# Fitting a minibinder to Roundabout homolog 3

We started with a helical minibinder of 79 residues, lying across the strands and adjoining loops of a fibronectin type-III domain from human Roundabout homolog 3. Every structure and binding effect here was computed rather than measured.

The target: PPQGVAVALGGDGNSSITVSWEPPLPSQQNGVITEYQIWCLGNESRFHLNRSAAGWARSAMLRGLVPGLLYRTLVAAATSAGVGVPSAPVLVQLPSPPD

The starting design: SEMRDDYTQEELDRLFAKYYRVVGRKNGVSAAEIRRNARANIAAMRQFSLAEQRFILQGMIRAQGVTLDEVEAEPDGND

Backbone model:
């Protein structure tokens, strides 16, 4: 799985995040990484977002998230053999909208 | 074309195995490598809840240009 996965709030503060990662350990790579897949799962998986990133990328922004939810964020690398096991989830609490 | 929301662990294990066979075959990966990769990944997927595994699989299928119908139609393997 990808290493060092980290999540930061996006610039708008309540509906986006920036996810960053490093490639899997060399001993865990099963070929050339062609892309990454990122999931953001909230409200016990009732709200979810999935996007892709290029194999050279080390970060991605996810937009359109529902404010106020606690999200679990996963990253996985893909090769010709398919998408591998995602990283351990990283939690991020999006703030509620201002009153 | 829609994922169910009530898969058992056994059903998810089979769908993951079918996914790796479909994708690996399309990309010219040997049958032996497909089996080895699938066994390792399926075992590791069990660390996630059933709901999470469903969304993981949904994204995996979308990412590799295959369809749920193709994955479901794949015969069960001999591994």
């Amino acid at each position: 799985p990808p290493q060092g996965v980290a999540v930061a709030l996006g610039g708008d503060g309540n509906s986006s995040i920036t996810v960053s990662w490093e490639p899997p350990l060399p001993s865990q790579q099963n070929g050339v990484i062609t892309e990454y897949q990122i999931w953001c799962l909230g409200n016990e998986s009732r709200f979810h977002l999935n996007r892709s990133a290029a194999g050279w990328a080390r970060s991605a922004m996810l937009r359109g998230l529902v404010p106020g939810l606690l999200y679990r964020t996963l990253v996985a690398a893909a090769t010709s053999a398919g998408v591998g096991v995602p990283s351990a989830p990283v939690l991020v609490q999006l703030p509620s909208p201002p009153d | 074309s829609e994922m169910r929301d009530d898969y058992t662990q056994e059903e998810l294990d089979r769908l993951f195995a079918k996914y790796y066979r479909v994708v690996g075959r399309k990309n010219g990966v040997s049958a032996a490598e497909i089996r080895r990769n699938a066994r390792a990944n399926i075992a590791a997927m069990r660390q996630f809840s059933l709901a999470e595994q469903r969304f993981i699989l949904q994204g995996m299928i979308r990412a590799q240009g295959v369809t749920l119908d193709e994955v479901e139609a794949e015969p069960d393997g001999n591994d």

The binder's first helix ran along target S80 to V83, hydrogen bonding to the backbone. Its second helix covered target V85 and P86. Its third set F55 and I56 against the target's hydrophobic W39, L41 and L74, while binder E52 formed a salt bridge with target R72. Each design was made from the best one so far, which we call the baseline.

## N to H at position 37

Binder N37, in the second helix, only grazed target N30 and A81. When you put histidine there, predicted affinity held, and the baseline stayed. The ring packed against both residues and hydrogen bonded to target N30, as did binder R36, but the extra contacts brought no evident benefit.

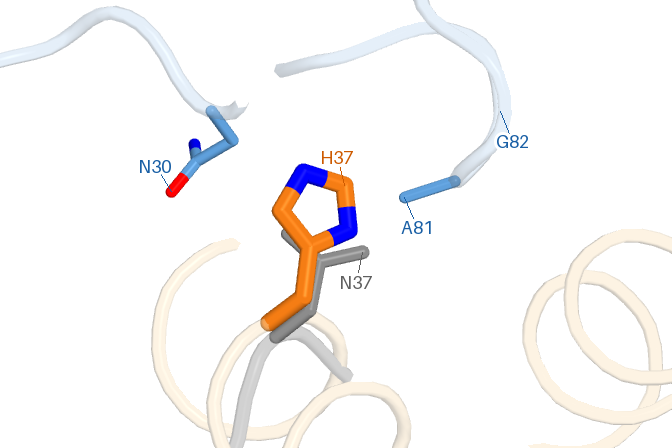
N to H at position 37, with the old side chain gray, the new one orange, and target N30, A81 and G82 blue. In every panel, a dashed line is a polar contact in that particular model; the text follows the consensus of the predictions, so the two can differ.

## E to A at position 10

Binder E10, in the first helix, had no lasting contact with the target. We tried alanine; binding held steady, per the model, and we kept glutamate. Alanine made no contact either, which probably explains the tie.

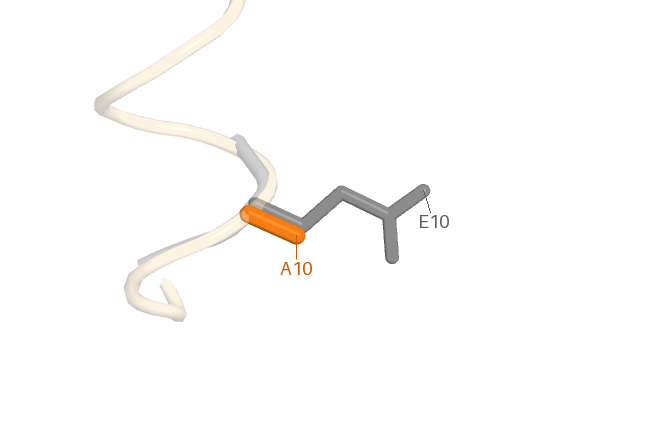
E to A at position 10, with no target residue near enough to draw.

## N to L at position 27, I to V at 56, A to L at 63, Q to F at 64

Binder N27 hydrogen bonded to the backbone of target S80. In the third helix, I56 touched target W39, L74 and P86, A63 touched target Q37, and Q64 touched target G82. Against the baseline, this variant lost heavily on predicted affinity and was dropped.

Leucine at 27 gave up the hydrogen bond, and valine reached only target W39. Binder L63 and F64 added target E35 and A78 respectively, but binder Y19 lost its bond to target V83. These losses may have outweighed the gains, though no single substitution can be blamed.

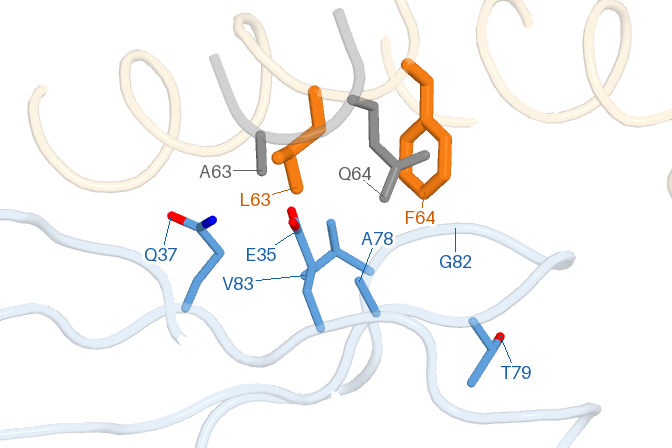
Q to F at position 64 and A to L at 63, beside target E35, Q37, A78 and G82.

## Q to M at position 64

Binder Q64 rested on target G82. The short version for methionine: likely better binding, and a new baseline. It kept that contact and added target V83, suggesting that a flexible, nonpolar chain suited this spot better than an amide.

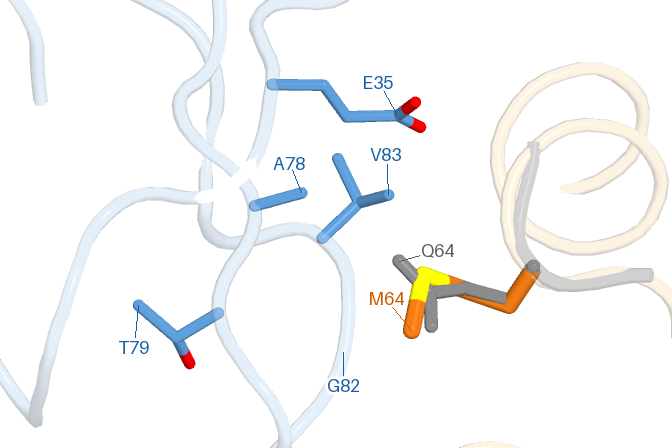
Q to M at position 64, near target A78, G82 and V83.

## N to D at position 27, A to L at 44, G to S at 59, R to F at 62

Binder N27 and R62 hydrogen bonded to target S80 and N50 respectively. Binder A44 touched target V85, and G59 skimmed target Q37, W39 and N50. As for this combination, the binder ended up binding far worse in the prediction, so we discarded it.

The pose shifted. Binder D27 bonded to target S80, S59 bonded to target W39, and L44 met target P86. But F62 had no steady partner, and binder M45 left target V85 and P86. Added bulk may have unseated the helices, though the substitutions cannot be separated.

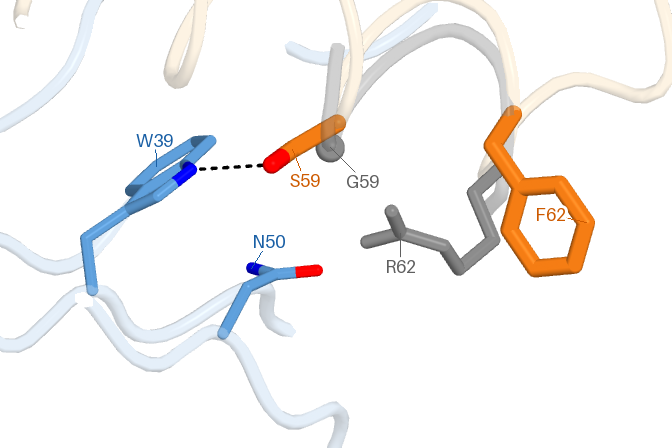
G to S at position 59 and R to F at 62, with target W39 and N50.

## I to E at position 56

Binder I56 sat among target W39, L74 and P86. When you put glutamate there, predicted affinity fell sharply, so isoleucine stayed. The variant could not be placed reliably on the target. The likely cause was the cost of taking a charge out of water and burying it among nonpolar side chains.

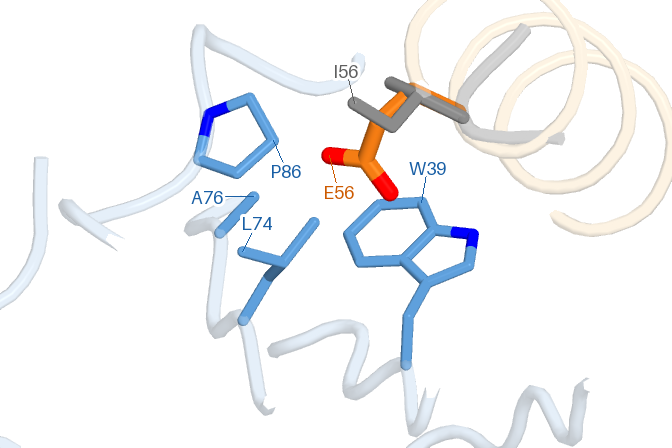
I to E at position 56, laid onto the earlier pose, with target W39, L74, A76 and P86.

## A to V at position 63

Binder A63 lay against target Q37. We tried valine; modelled binding dropped, and the baseline stood. Valine kept that contact and added target V83, so the contacts did not explain the loss.

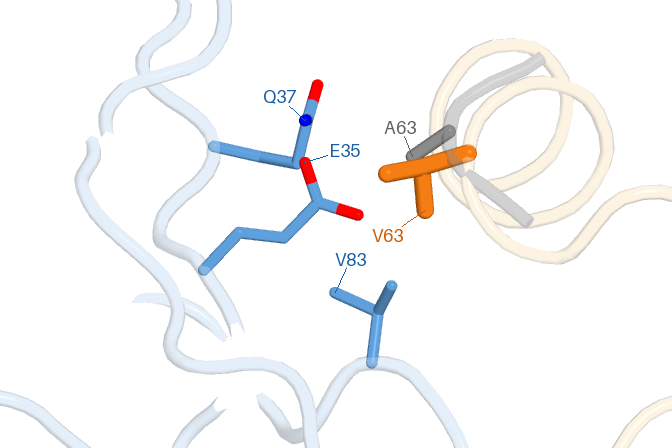
A to V at position 63, beside target E35, Q37 and V83.

## V to K at position 29

Binder V29, in a loop, touched target S80. Against the baseline, the lysine variant tied on predicted affinity and was not kept. Lysine hydrogen bonded to target S80 and also reached A81, but a bond that competes with water may be worth little.

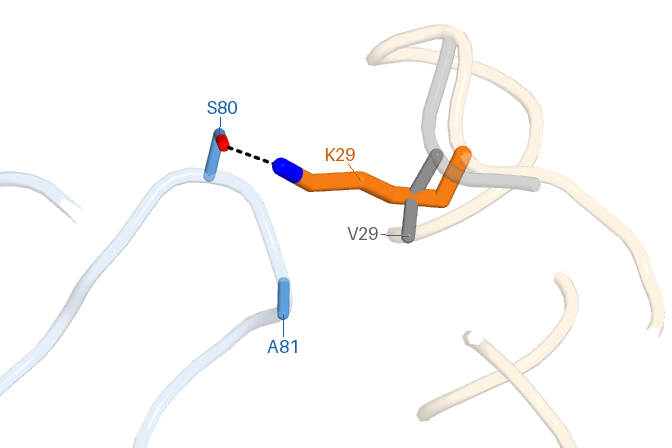
V to K at position 29, beside target S80 and A81.

## F to Y at position 48

Binder F48, in the loop before the third helix, lay on target L74, P86 and P89. The short version for tyrosine: likely better binding, so it entered the baseline.

The ring now met target L41 and L74. Binder F55 gained packing against target W39 and L49 while losing its backbone bond to W39, and binder A44 and M45 left target V85. With no hydrogen bond from the new hydroxyl to the target, repacking seemed the likelier explanation.

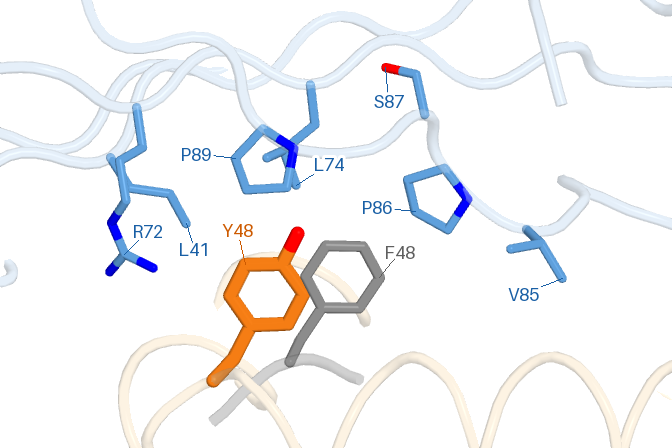
F to Y at position 48, among target L41, L74, P86 and P89.

## L to P at position 50

Binder L50, early in the third helix, had no steady target partner. As for proline, the binder was predicted to bind about as well as before, and leucine stayed. Proline also made no contact, and was perhaps tolerated because a helix's first turn can accommodate its ring.

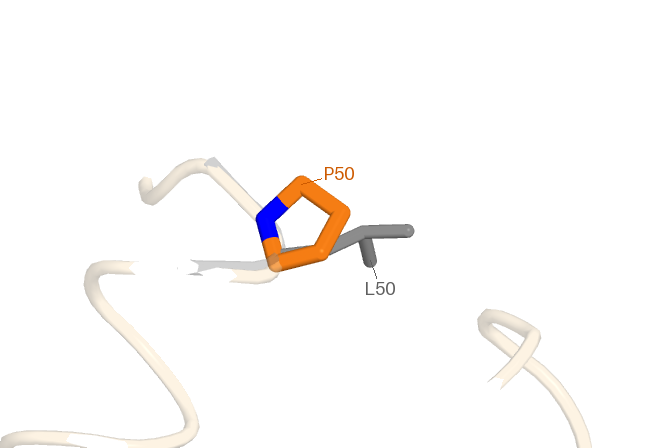
L to P at position 50, with no target residue in drawing range.

## N to M at position 41, A to V at 63, V to I at 66, E to L at 72

Binder N41 by now only brushed target G84, V85 and P86, while A63 touched target Q37. Binder V66, in a loop, and E72, in the fourth helix, had no steady contacts. When you put these substitutions in together, predicted affinity rose, and all were carried forward.

Methionine packed along target G84 to P86, valine met target E35 and Q37, and the other two stayed unengaged. Binder V23 and A44 gained packing, while I56 and M64 lost some. Covering a nonpolar stretch with M41 plausibly helped, but it was not tested alone. Valine at 63 had lost on an earlier baseline, so it may have been a passenger.

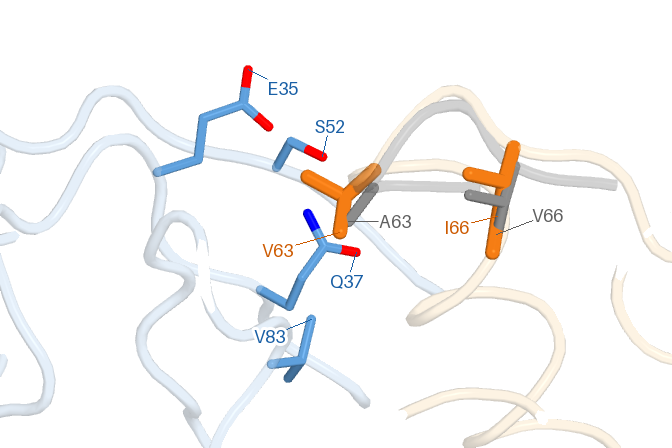
A to V at position 63 and V to I at 66, with target E35, Q37, S52 and V83.

## V to L at position 63

Binder V63 touched target E35 and Q37. We tried leucine; computed binding held steady, and valine remained. Leucine added target V83, and binder I56 and M64 regained some packing, so there seemed to be room for bulk but little reward.

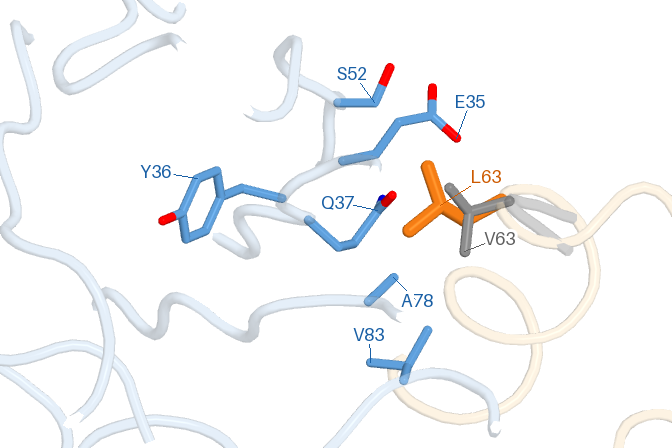
V to L at position 63, near target E35, Q37 and V83.

## F to V at position 55

Binder F55 spread across target W39, L41, H48, L49 and N50. Against the baseline, the valine variant lost on predicted affinity and was set aside. Its backbone bonded to target W39, but it packed only against L41 and H48. Valine was probably too small to cover this broad patch.

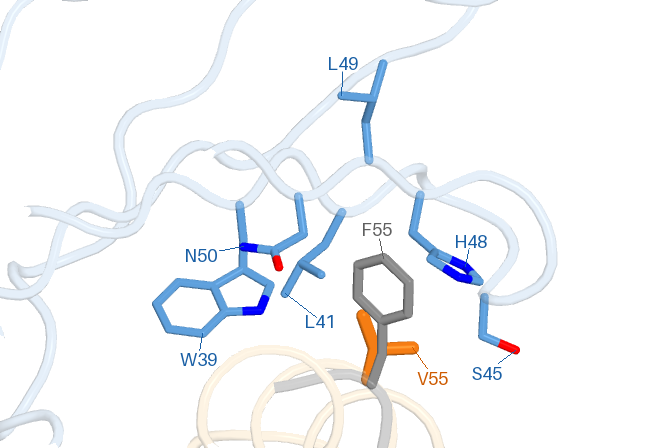
F to V at position 55, among target W39, L41, H48, L49 and N50.

## F to R at position 55

We began again with binder F55 covering that patch. The short version for arginine: likely much worse binding, so phenylalanine stayed. The new residue hydrogen bonded to target W39, S45 and H48, yet packed only against H48. Those bonds apparently could not repay the lost aromatic packing and the cost of bringing in a charge.

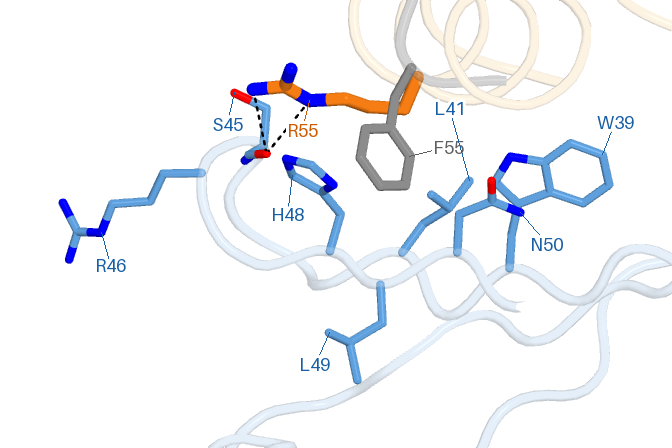
F to R at position 55, among target W39, L41, S45 and H48.

## N to H at position 27

Binder N27 touched target S80 and bonded to its backbone. As for histidine, expected binding ended up about where it had been, and we kept asparagine. Histidine reproduced both interactions, probably because it too can donate a hydrogen bond.

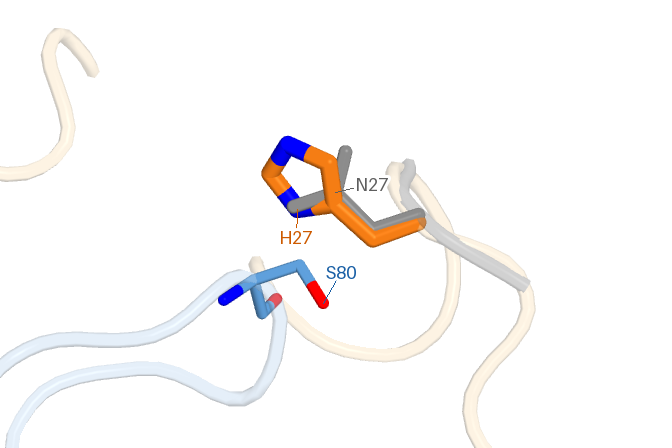
N to H at position 27, beside target S80.

## V to N at position 23, I to Y at 56, G to T at 59, R to T at 62

Binder V23 touched target A81, I56 touched target W39, G59 skimmed the surface around that tryptophan, and R62 bonded to target N50. When you put this set into the binder, predicted affinity fell steeply, and the baseline stood.

Binder N23 bonded to the target backbone at S80 and A81, Y56 to the backbone at G84, and T59 to target W39. However, T62 made no steady contact, and binder M60 left target W39. Crowding polar groups around the tryptophan may have hurt, but the individual effects remained unknown.

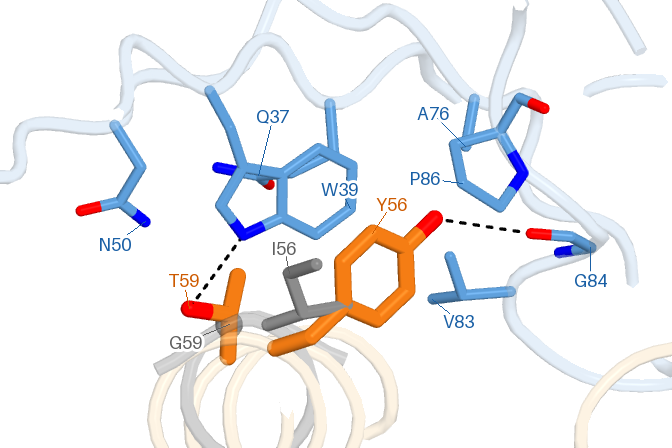
I to Y at position 56 and G to T at 59, with target Q37, W39, G84 and P86.

## Y to S at position 19, N to T at 27, I to W at 56, V to H at 63

Binder Y19 lay on target G82 and bonded to the backbone of target V83. Binder N27 bonded to target S80, I56 touched target W39, and V63 touched target E35 and Q37. We tried the substitutions together; binding dropped a long way, per the model, and none was kept.

Threonine preserved its bond, and tryptophan added target A76 and P86. But serine lost touch with the target, and histidine kept only target Q37. Losing the tyrosine or overfilling position 56 could each have contributed.

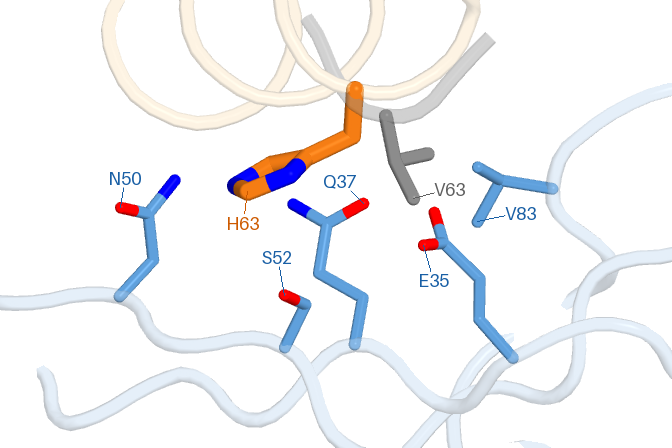
V to H at position 63, near target E35, Q37 and V83.

## L to P at position 50, revisited

Binder L50 still had no steady target contact. Against the newer baseline, the proline variant tied on predicted affinity and was not adopted. Binder I56 regained target L74, but proline stayed clear of the interface, consistent with the earlier tie.

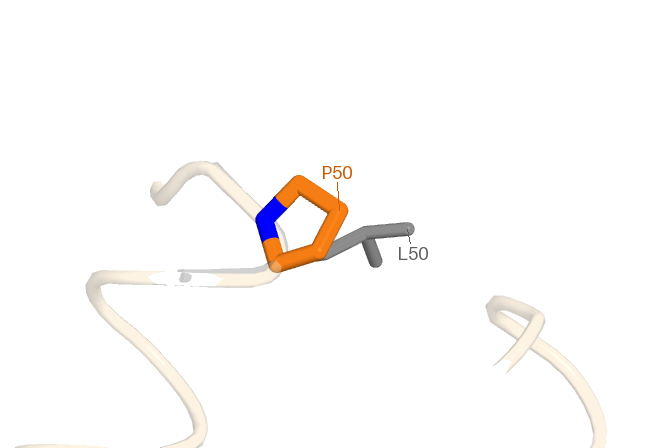
L to P at position 50, again with no target residue close enough to show.

## The resulting design

The best design carried N to M at position 41, F to Y at 48, A to V at 63, Q to M at 64, V to I at 66 and E to L at 72. It was predicted to bind far better than the start, with a confidently modelled interface.

Its sequence: SEMRDDYTQEELDRLFAKYYRVVGRKNGVSAAEIRRNARAMIAAMRQYSLAEQRFILQGMIRVMGITLDEVLAEPDGND

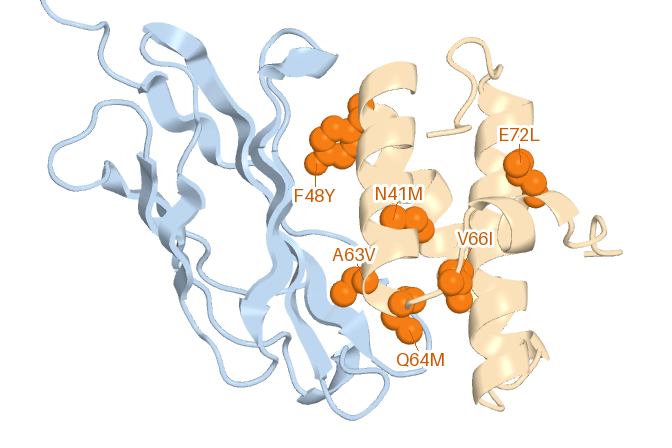
The final complex, with the target pale blue, the binder pale orange, and side chains that differ from the start as orange spheres.

So what did this target want? The predictions favored nonpolar coverage around its W39, L41 and L74: a broad aromatic ring at binder position 55, isoleucine at 56, and tyrosine over phenylalanine at 48. Along target G82 to P86, they favored methionine at binder position 64 and, less certainly, at 41. Valine and leucine served about equally at binder position 63.

Around that core, the favored design kept hydrogen bonds from binder Y19, Y20 and N27 to the target backbone, with histidine an acceptable alternative at 27. It also kept binder E52 paired with target R72, and binder R62 with target N50. The predictions argued against shrinking binder position 55, placing a charge at 55 or 56, and trading hydrophobic packing for extra hydrogen bonds.